The target is a bacterial thioredoxin domain-containing protein, possibly a single domain of the full chain.

Target sequence: MTLLHPPLIGACTLALASLLAPMAQAADMGQTAPSFELPGHKGPIQLSAYKGKTVYLDFWASWCGPCKQSFPWMNDMQKRYSSSGLRVIGVNLDQKTDDAKAFLADTPAHFDVAYDPEGKTPKSYGIKGMPTSLLIGPDGKVLMVHQGFKEENRPELEKQIKQALHLKD

Starting minibinder sequence: DERLEKAEKEIDAIIDRYRAKYDAIEEKEFEDEEEKERKLDELYEKGAAEIEAVEKKYGVEDDPKVFFRRLKLFMR

Here is the predicted structure of the unmutated complex.
Amino acid sequence: MTLLHPPLIGACTLALASLLAPMAQAADMGQTAPSFELPGHKGPIQLSAYKGKTVYLDFWASWCGPCKQSFPWMNDMQKRYSSSGLRVIGVNLDQKTDDAKAFLADTPAHFDVAYDPEGKTPKSYGIKGMPTSLLIGPDGKVLMVHQGFKEENRPELEKQIKQALHLKD
Amino acid sequence: DERLEKAEKEIDAIIDRYRAKYDAIEEKEFEDEEEKERKLDELYEKGAAEIEAVEKKYGVEDDPKVFFRRLKLFMR
């Protein structure tokens, strides 16, 4: 391929920062969330089945100490906003699902739990640390990505949920 | 896969070392919380770079199990 290609210089400059497809499947704001179908506590969970709902998607594992702190808050969010169209989904990344079940016995989830013991989702979602949460709109587009969870994050996260649901303060 | 097993062992050793350094910083009292967070970020960046080098060494950058292990480095 020669540098004589008329449009190639412009394309080359932009391609420099890229691995050839900047993982278009990564869960960046404004992009369509990657699809998944995973086993769940009550049967298969498909992200596509939540079209028309606002989804708070949380990646967690039993070995992740900080992940435990968000569960009471996520239960509360599901309870408060489910009638307004919120669905919380916890995607578990334990390689042994029995470890996840032991965690849940001590830390109950009152939201849908999907199991990903083969690790199908972390790379496609661009997960770099734990916990990681996303807010996904009714059209399947990513509205927010948040890494970590501290008590001080709760007001802003809830504000983002309410905004996505078109609710007033 | 023997390549994958070797990579996993080296990555786990890296994670153990950097988690120990992280814990040591968490035990210290800092007057400036931003300085503490900056030090933790620097440690994670160094650890991630070492893991990436192992991934390249063994040609396992695309393996989901290797990617999954990186998540244990960066818990906050």

All structures and outcomes here are computed rather than measured, with each effect inferred by comparing predicted interfaces.

## Variant 1: P64S/R70Q

Both positions lie in the binder's third helix, where Pro64 grazes the target's Glu118 and Gly119, and Arg70 grazes its Lys128. The pair is expected to reduce affinity, and the starting design remains the current lead. No reliable binding mode emerges. Proline's rigidity may help set the start of the helix, but either mutation could be responsible.

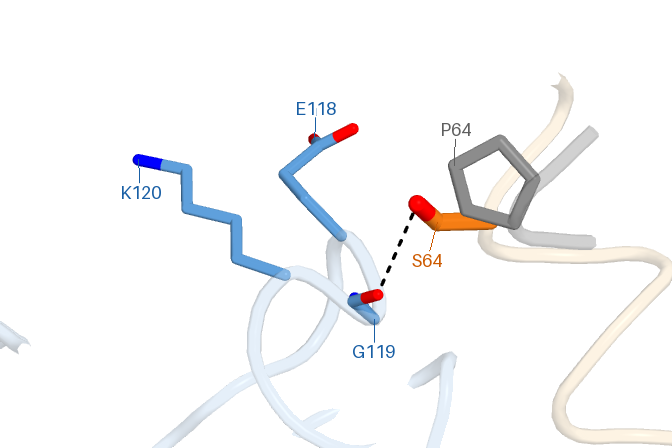
P64S beside target Glu118, Gly119 and Lys120, with the old side chain in gray, the new one in orange and target residues in blue. Only one of the repeated predictions is pictured each time, with dashes for its possible hydrogen bonds; the text follows the consensus of the predictions, so the two can differ.

## Variant 2: M75P

Met75, in the binder's C-terminal tail, rests against the target's Trp63 and Cys64. Proline here is predicted to be damaging, and the complex can no longer be modelled with confidence. Proline restricts the backbone and lacks an amide hydrogen, which probably disturbs the neighboring Phe74 and Arg76, both hydrogen-bonded through their backbones to target Met130.

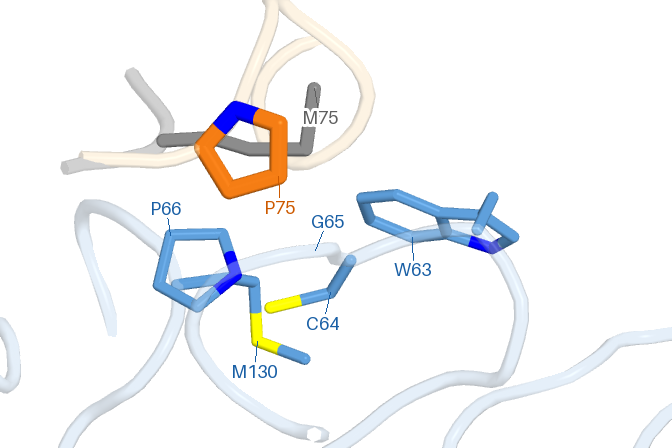
M75P with target Trp63, Cys64, Gly65, Pro66 and Met130.

## Variant 3: E61N

Glu61 sits in the loop before the binder's third helix and only brushes target Lys123. Its replacement is predicted to be tolerated, and the current lead stays. Asn61 makes no lasting contact. The charge seems dispensable, perhaps because the binder's Asp62 already forms a salt bridge with that lysine.

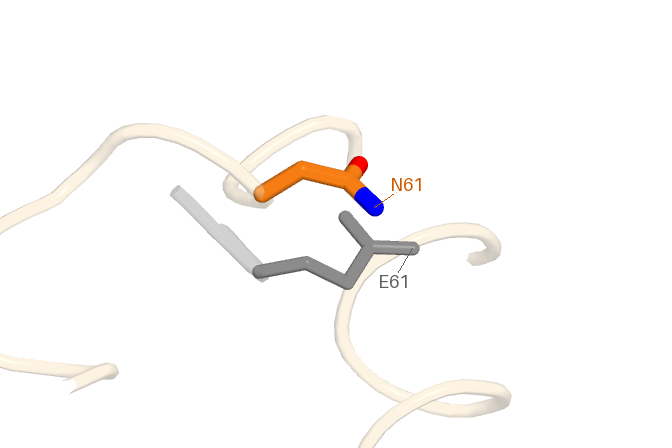
E61N, with no target residue near enough to be drawn.

## Variant 4: E8L

Glu8, in the binder's first helix, has no stable contact with the target. Predicted affinity is essentially unchanged by leucine, which is not kept. Leu8 also stays clear of the target, so its hydrophobic surface has nothing there to cover.

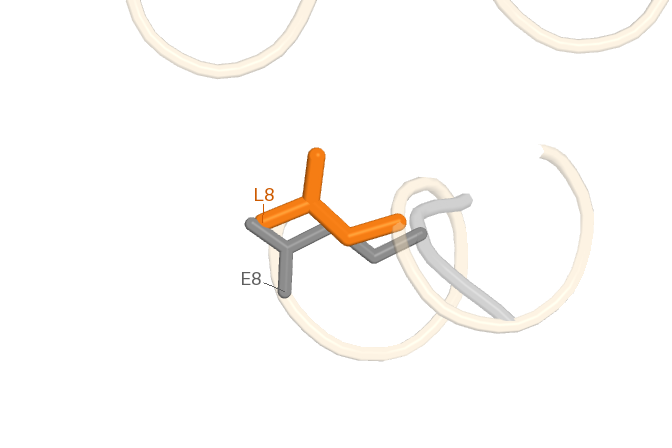
E8L, with no target residue within drawing range.

## Variant 5: E52D/F74L

The binder's Glu52 lies in the second helix, off the interface, while Phe74 in the tail lies against target Gly129 and pairs its backbone with Met130. The combination is predicted to be neutral and is set aside. Asp52 remains out of contact, and Leu74 preserves both interactions while also touching target Gln147. An aromatic ring thus appears unnecessary at position 74.

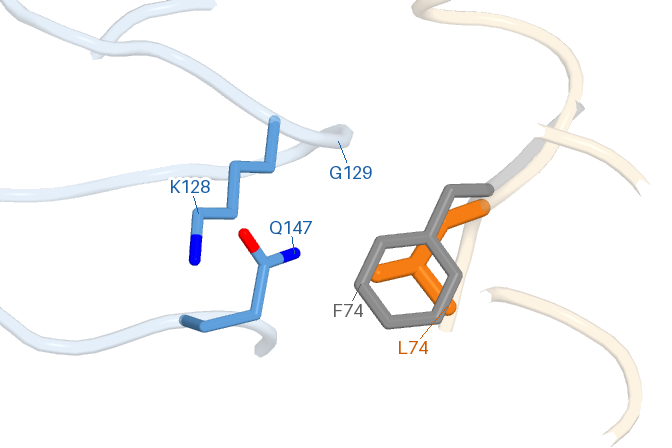
F74L near target Lys128, Gly129 and Gln147.

## Variant 6: G47A/F68Y

Gly47, in the binder's second helix, makes no persistent contact, and Phe68, in the third, leans on target Leu93 and Gln95. Affinity is expected to stay about the same, leaving the current lead in place.

Ala47 is still off the interface. Tyr68 keeps the old contacts and adds packing and a hydrogen bond with target Trp63, while binder Tyr44 reaches target Lys128. However, binder Glu37 loses its salt bridge to target Lys150, and Phe74 leaves Gly129. These gains and losses may cancel.

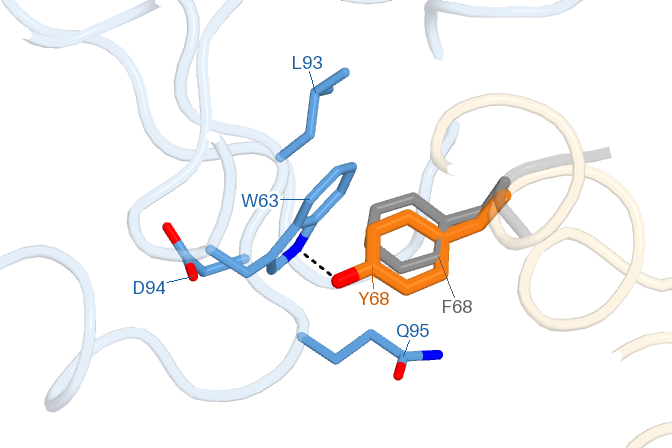
F68Y among target Trp63, Leu93, Asp94 and Gln95.

## Variant 7: P64K

This mutation replaces the binder proline that skims target Glu118 and Gly119. Lysine is predicted to be tolerated, without displacing the current lead. Lys64 forms a salt bridge with Glu118, and binder Glu26 forms one with target Lys150, but the Asp62 bridge to Lys123 disappears, as does binder Leu71's contact with target Pro122. Exposed ion pairs compete with water, so exchanging them probably yields little. Proline itself is evidently not essential here.

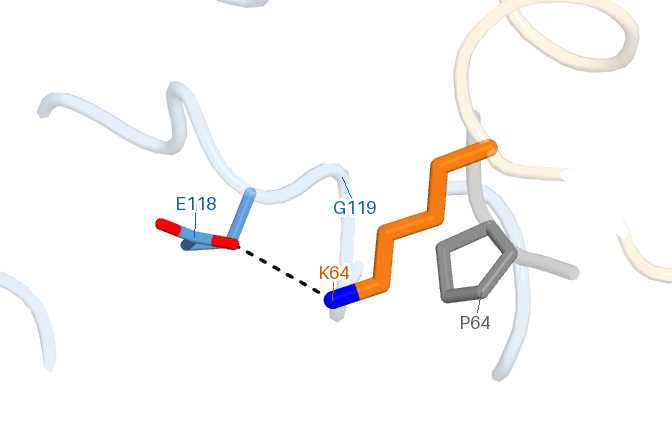
P64K next to target Glu118 and Gly119.

## Variant 8: F68L

The binder's Phe68, whose ring meets target Leu93 and Gln95, becomes leucine. This is expected to enhance affinity, and the variant becomes the current lead. Leu68 contacts Leu93 and Gly119, while the Glu37 salt bridge to target Lys150 is lost. A smaller, branched side chain may settle into this patch better than the ring of phenylalanine or tyrosine.

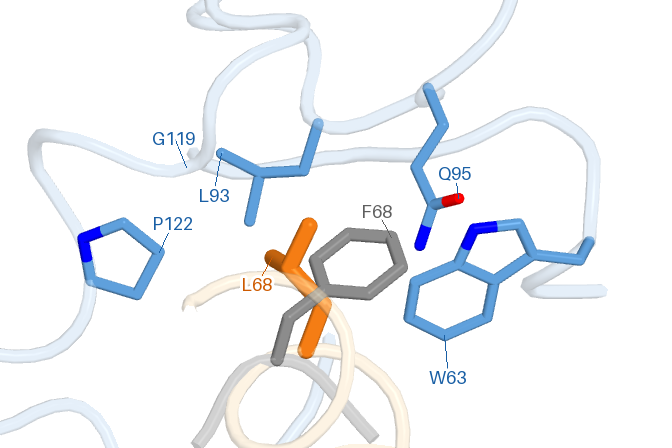
F68L surrounded by target Trp63, Leu93, Gln95, Gly119 and Pro122.

## Variant 9: L68W/K72M

In the binder's third helix, Leu68 sits against target Leu93 and Gly119, and Lys72, a turn later, lies along target Trp63. The pair is predicted to be severely damaging and is discarded. The binder finds no dependable placement. Tryptophan may be too large for a site that favors leucine, although losing the lysine could also contribute.

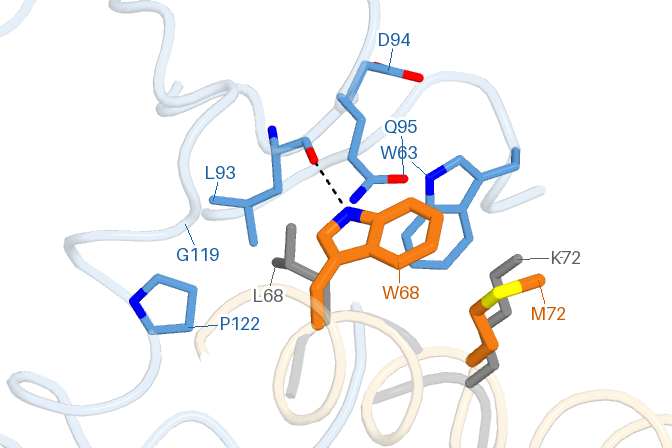
L68W/K72M with target Trp63, Leu93, Asp94, Gln95, Gly119 and Pro122.

## Variant 10: K65E/F67E

Also in the third helix, binder Lys65 contacts target Gln95, and Phe67 covers target Pro122 and Lys123. The two glutamates are expected to reduce affinity, so the current lead stands.

Glu65 now only grazes Gln95, Glu67 only grazes Lys123, and binder Pro64 comes away from target Gly119. Added negative charge near the target's Glu118 and Asp116 may be unfavorable, though the two mutations cannot be judged separately.

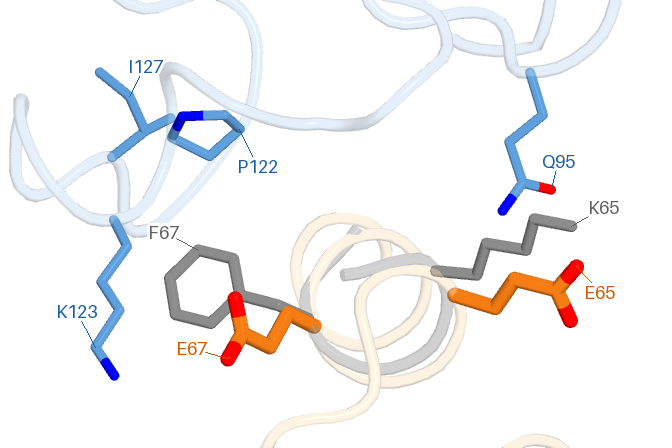
K65E/F67E near target Gln95, Pro122, Lys123 and Ile127.

## Variant 11: L68W/R76M

Binder Leu68, on target Leu93 and Gly119, is changed together with the terminal Arg76. The arginine forms backbone hydrogen bonds with target Met130 and Phe149, and its charge lies near the like-charged Lys150.

A large drop in affinity is predicted, and the variant is rejected. No credible complex is obtained, even though methionine removes the potential repulsion. L68W is shared with variant 9, which makes its bulk the likelier cause, but it is never tested alone.

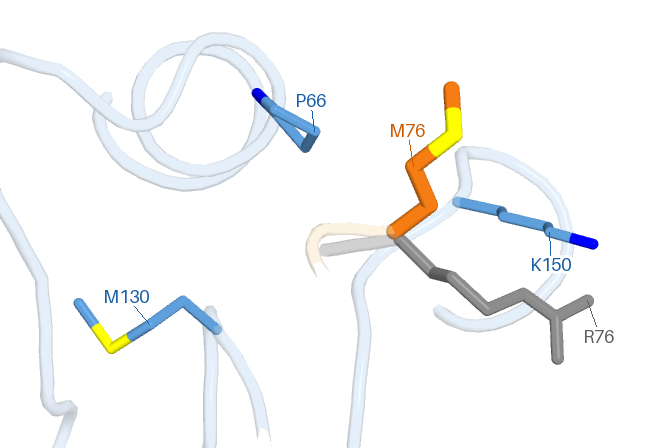
R76M beside target Pro66, Met130 and Lys150.

## Variant 12: E33P/M75Q

The binder's Glu33 lies in the second helix, out of steady contact, and Met75 rests on target Trp63 and Cys64. Together the mutations are predicted to be advantageous, and both enter the current lead.

Gln75 lies against Trp63 and Pro66, and binder Lys65 gains a backbone hydrogen bond with target Gln95. Glutamine offers methionine's reach with a polar tip, which may suit this edge of the site. Pro33 does not touch the target but could help by stiffening the start of its helix.

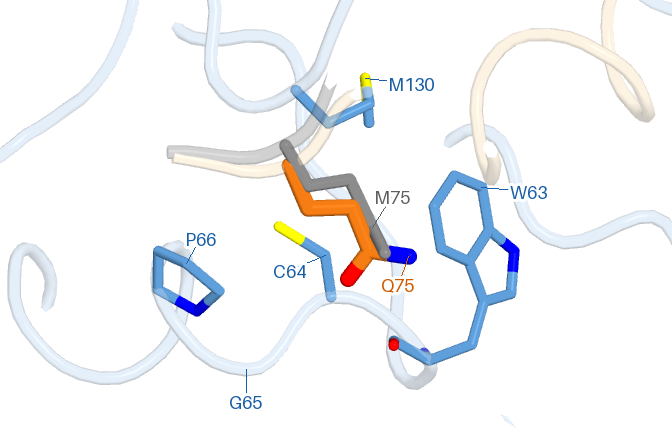
M75Q facing target Trp63, Cys64, Gly65, Pro66 and Met130.

## Variant 13: Q75P

Proline now replaces the binder's Gln75, which contacts target Trp63 and Pro66. Affinity is expected to fall sharply, so glutamine stays. Pro75 retains only the Pro66 contact. Binder Phe74 loses both its packing on Gly129 and its backbone bond to Met130, and Lys65 loses its bond to Gln95. As in variant 2, proline probably bends the tail away from the shape needed for backbone pairing.

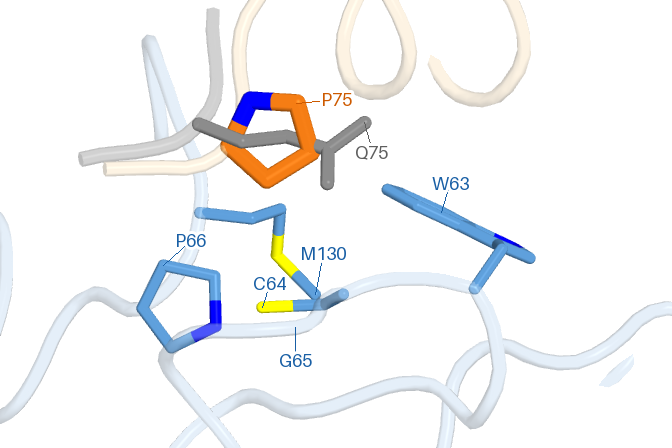
Q75P alongside target Trp63, Cys64, Gly65, Pro66 and Met130.

## Variant 14: K65Q/F67L

Binder Lys65 has a backbone hydrogen bond with target Gln95, and Phe67 lies over target Pro122 and Lys123. This pair is expected to enhance affinity and is carried forward as the current lead.

Gln65 keeps the backbone bond and adds hydrogen bonds to Gln95 and to the backbone of target Pro117. Binder Leu68 also reaches Gln95. Leu67, by contrast, scarcely meets Lys123, and binder Leu71 leaves Pro122. The neutral amide, which can both donate and accept hydrogen bonds, is the plausible source of the gain, although it is not isolated. Since position 67 loses packing both here and in variant 10, that loss alone seems not to decide the outcome.

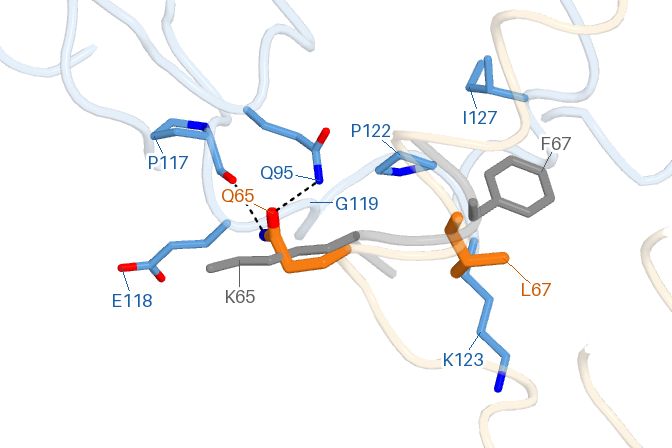
K65Q/F67L with target Gln95, Pro117, Glu118, Gly119, Pro122, Lys123 and Ile127.

## Variant 15: K72F

The binder's Lys72 lies along the ring of target Trp63. Phenylalanine is predicted to be highly damaging and is not adopted. No trustworthy binding mode remains. A flexible lysine can drape its carbon chain over an indole ring and hold its charge nearby, an arrangement that a rigid phenyl group probably cannot reproduce.

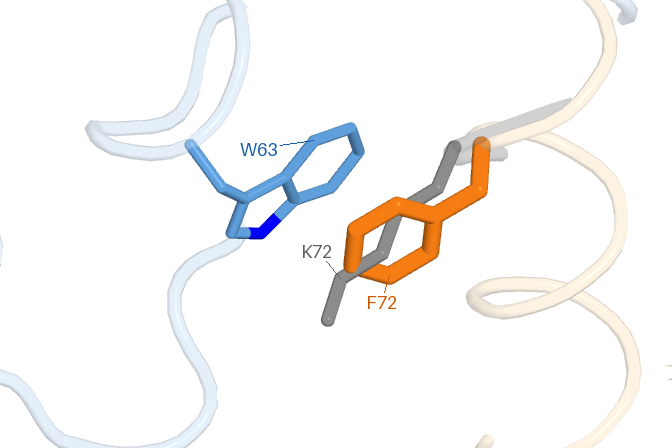
K72F next to target Trp63.

## Variant 16: Q65Y/L71M

Binder Gln65 is hydrogen-bonded to target Gln95 and Pro117, while Leu71, further along the helix, nestles among target Trp63, Ile127, Lys128 and Met130. The pair is expected to reduce affinity greatly, and the current lead is retained.

Tyr65 touches Gln95 and Glu118 but forms none of the former hydrogen bonds, and binder Leu68 loses Gln95. Met71 keeps Ile127 and Met130 but trades Trp63 and Lys128 for Leu93 and Pro122. The lost polar bonds, the shifted hydrophobic anchor or both could account for the decline.

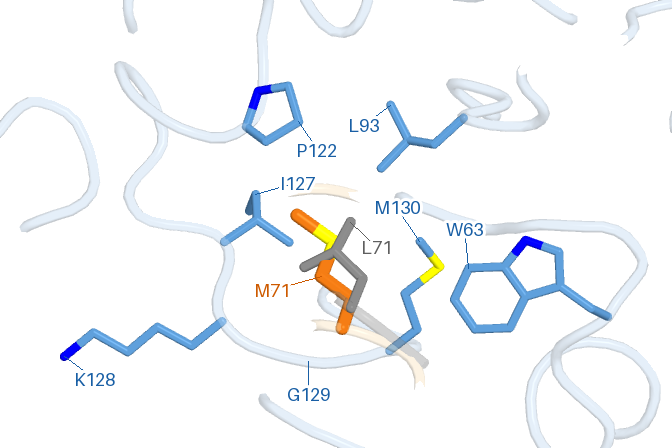
L71M among target Trp63, Leu93, Pro122, Ile127, Lys128, Gly129 and Met130.

## Variant 17: Y22L/I25V

Tyr22 and Ile25 belong to the binder's first helix, and neither has a lasting contact with the target. The smaller side chains are predicted to be advantageous, making this the current lead. Both remain off the interface. Elsewhere, binder Gln75 gains a hydrogen bond to the backbone of target Gly65, and Phe74 leaves Gly129. Altered packing within the binder is possible, but the contacts do not clearly explain the gain.

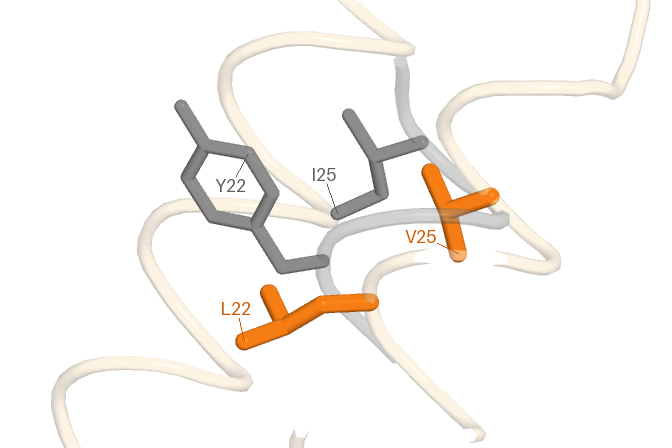
Y22L/I25V, with no target residue close enough to appear.

## The final design and the target's preferences

Variant 17 is the best design overall, carrying Y22L/I25V/E33P/K65Q/F67L/F68L/M75Q. Its interface is modelled with confidence, and its predicted affinity is far better than that of the starting design.

Final sequence: DERLEKAEKEIDAIIDRYRAKLDAVEEKEFEDPEEKERKLDELYEKGAAEIEAVEKKYGVEDDPQVLLRRLKLFQR

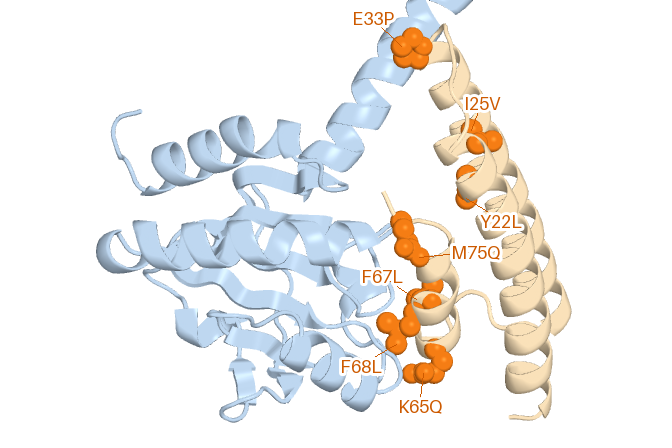
The final complex, with the target in pale blue, the binder in pale orange and side chains that differ from the start as orange spheres.

The predictions favor an interface carried by the binder's third helix and tail. Position 68 prefers a medium aliphatic side chain, with leucine fitting against target Leu93, Gln95, Pro117 and Gly119. Leucine is also favored at 71, against Trp63 and the stretch from Ile127 to Met130, and lysine at 72, over Trp63. Glutamine appears to suit both 65, where it bonds to Gln95 and Pro117, and 75, where it touches Trp63 and bonds to Gly65. Positions 74 and 76 need backbones able to pair with Met130 and, for 76, Phe149. At the rim, Asp62 keeps its salt bridge with Lys123, while positions 61, 64, 67 and 74 allow some variety.

The clearest things the predictions advise against are proline at 75 and phenylalanine at 72. Tryptophan at 68, glutamates at 65 and 67, and the pairs Q65Y/L71M and P64S/R70Q are also disfavored, though each of these mutations is seen only in combination.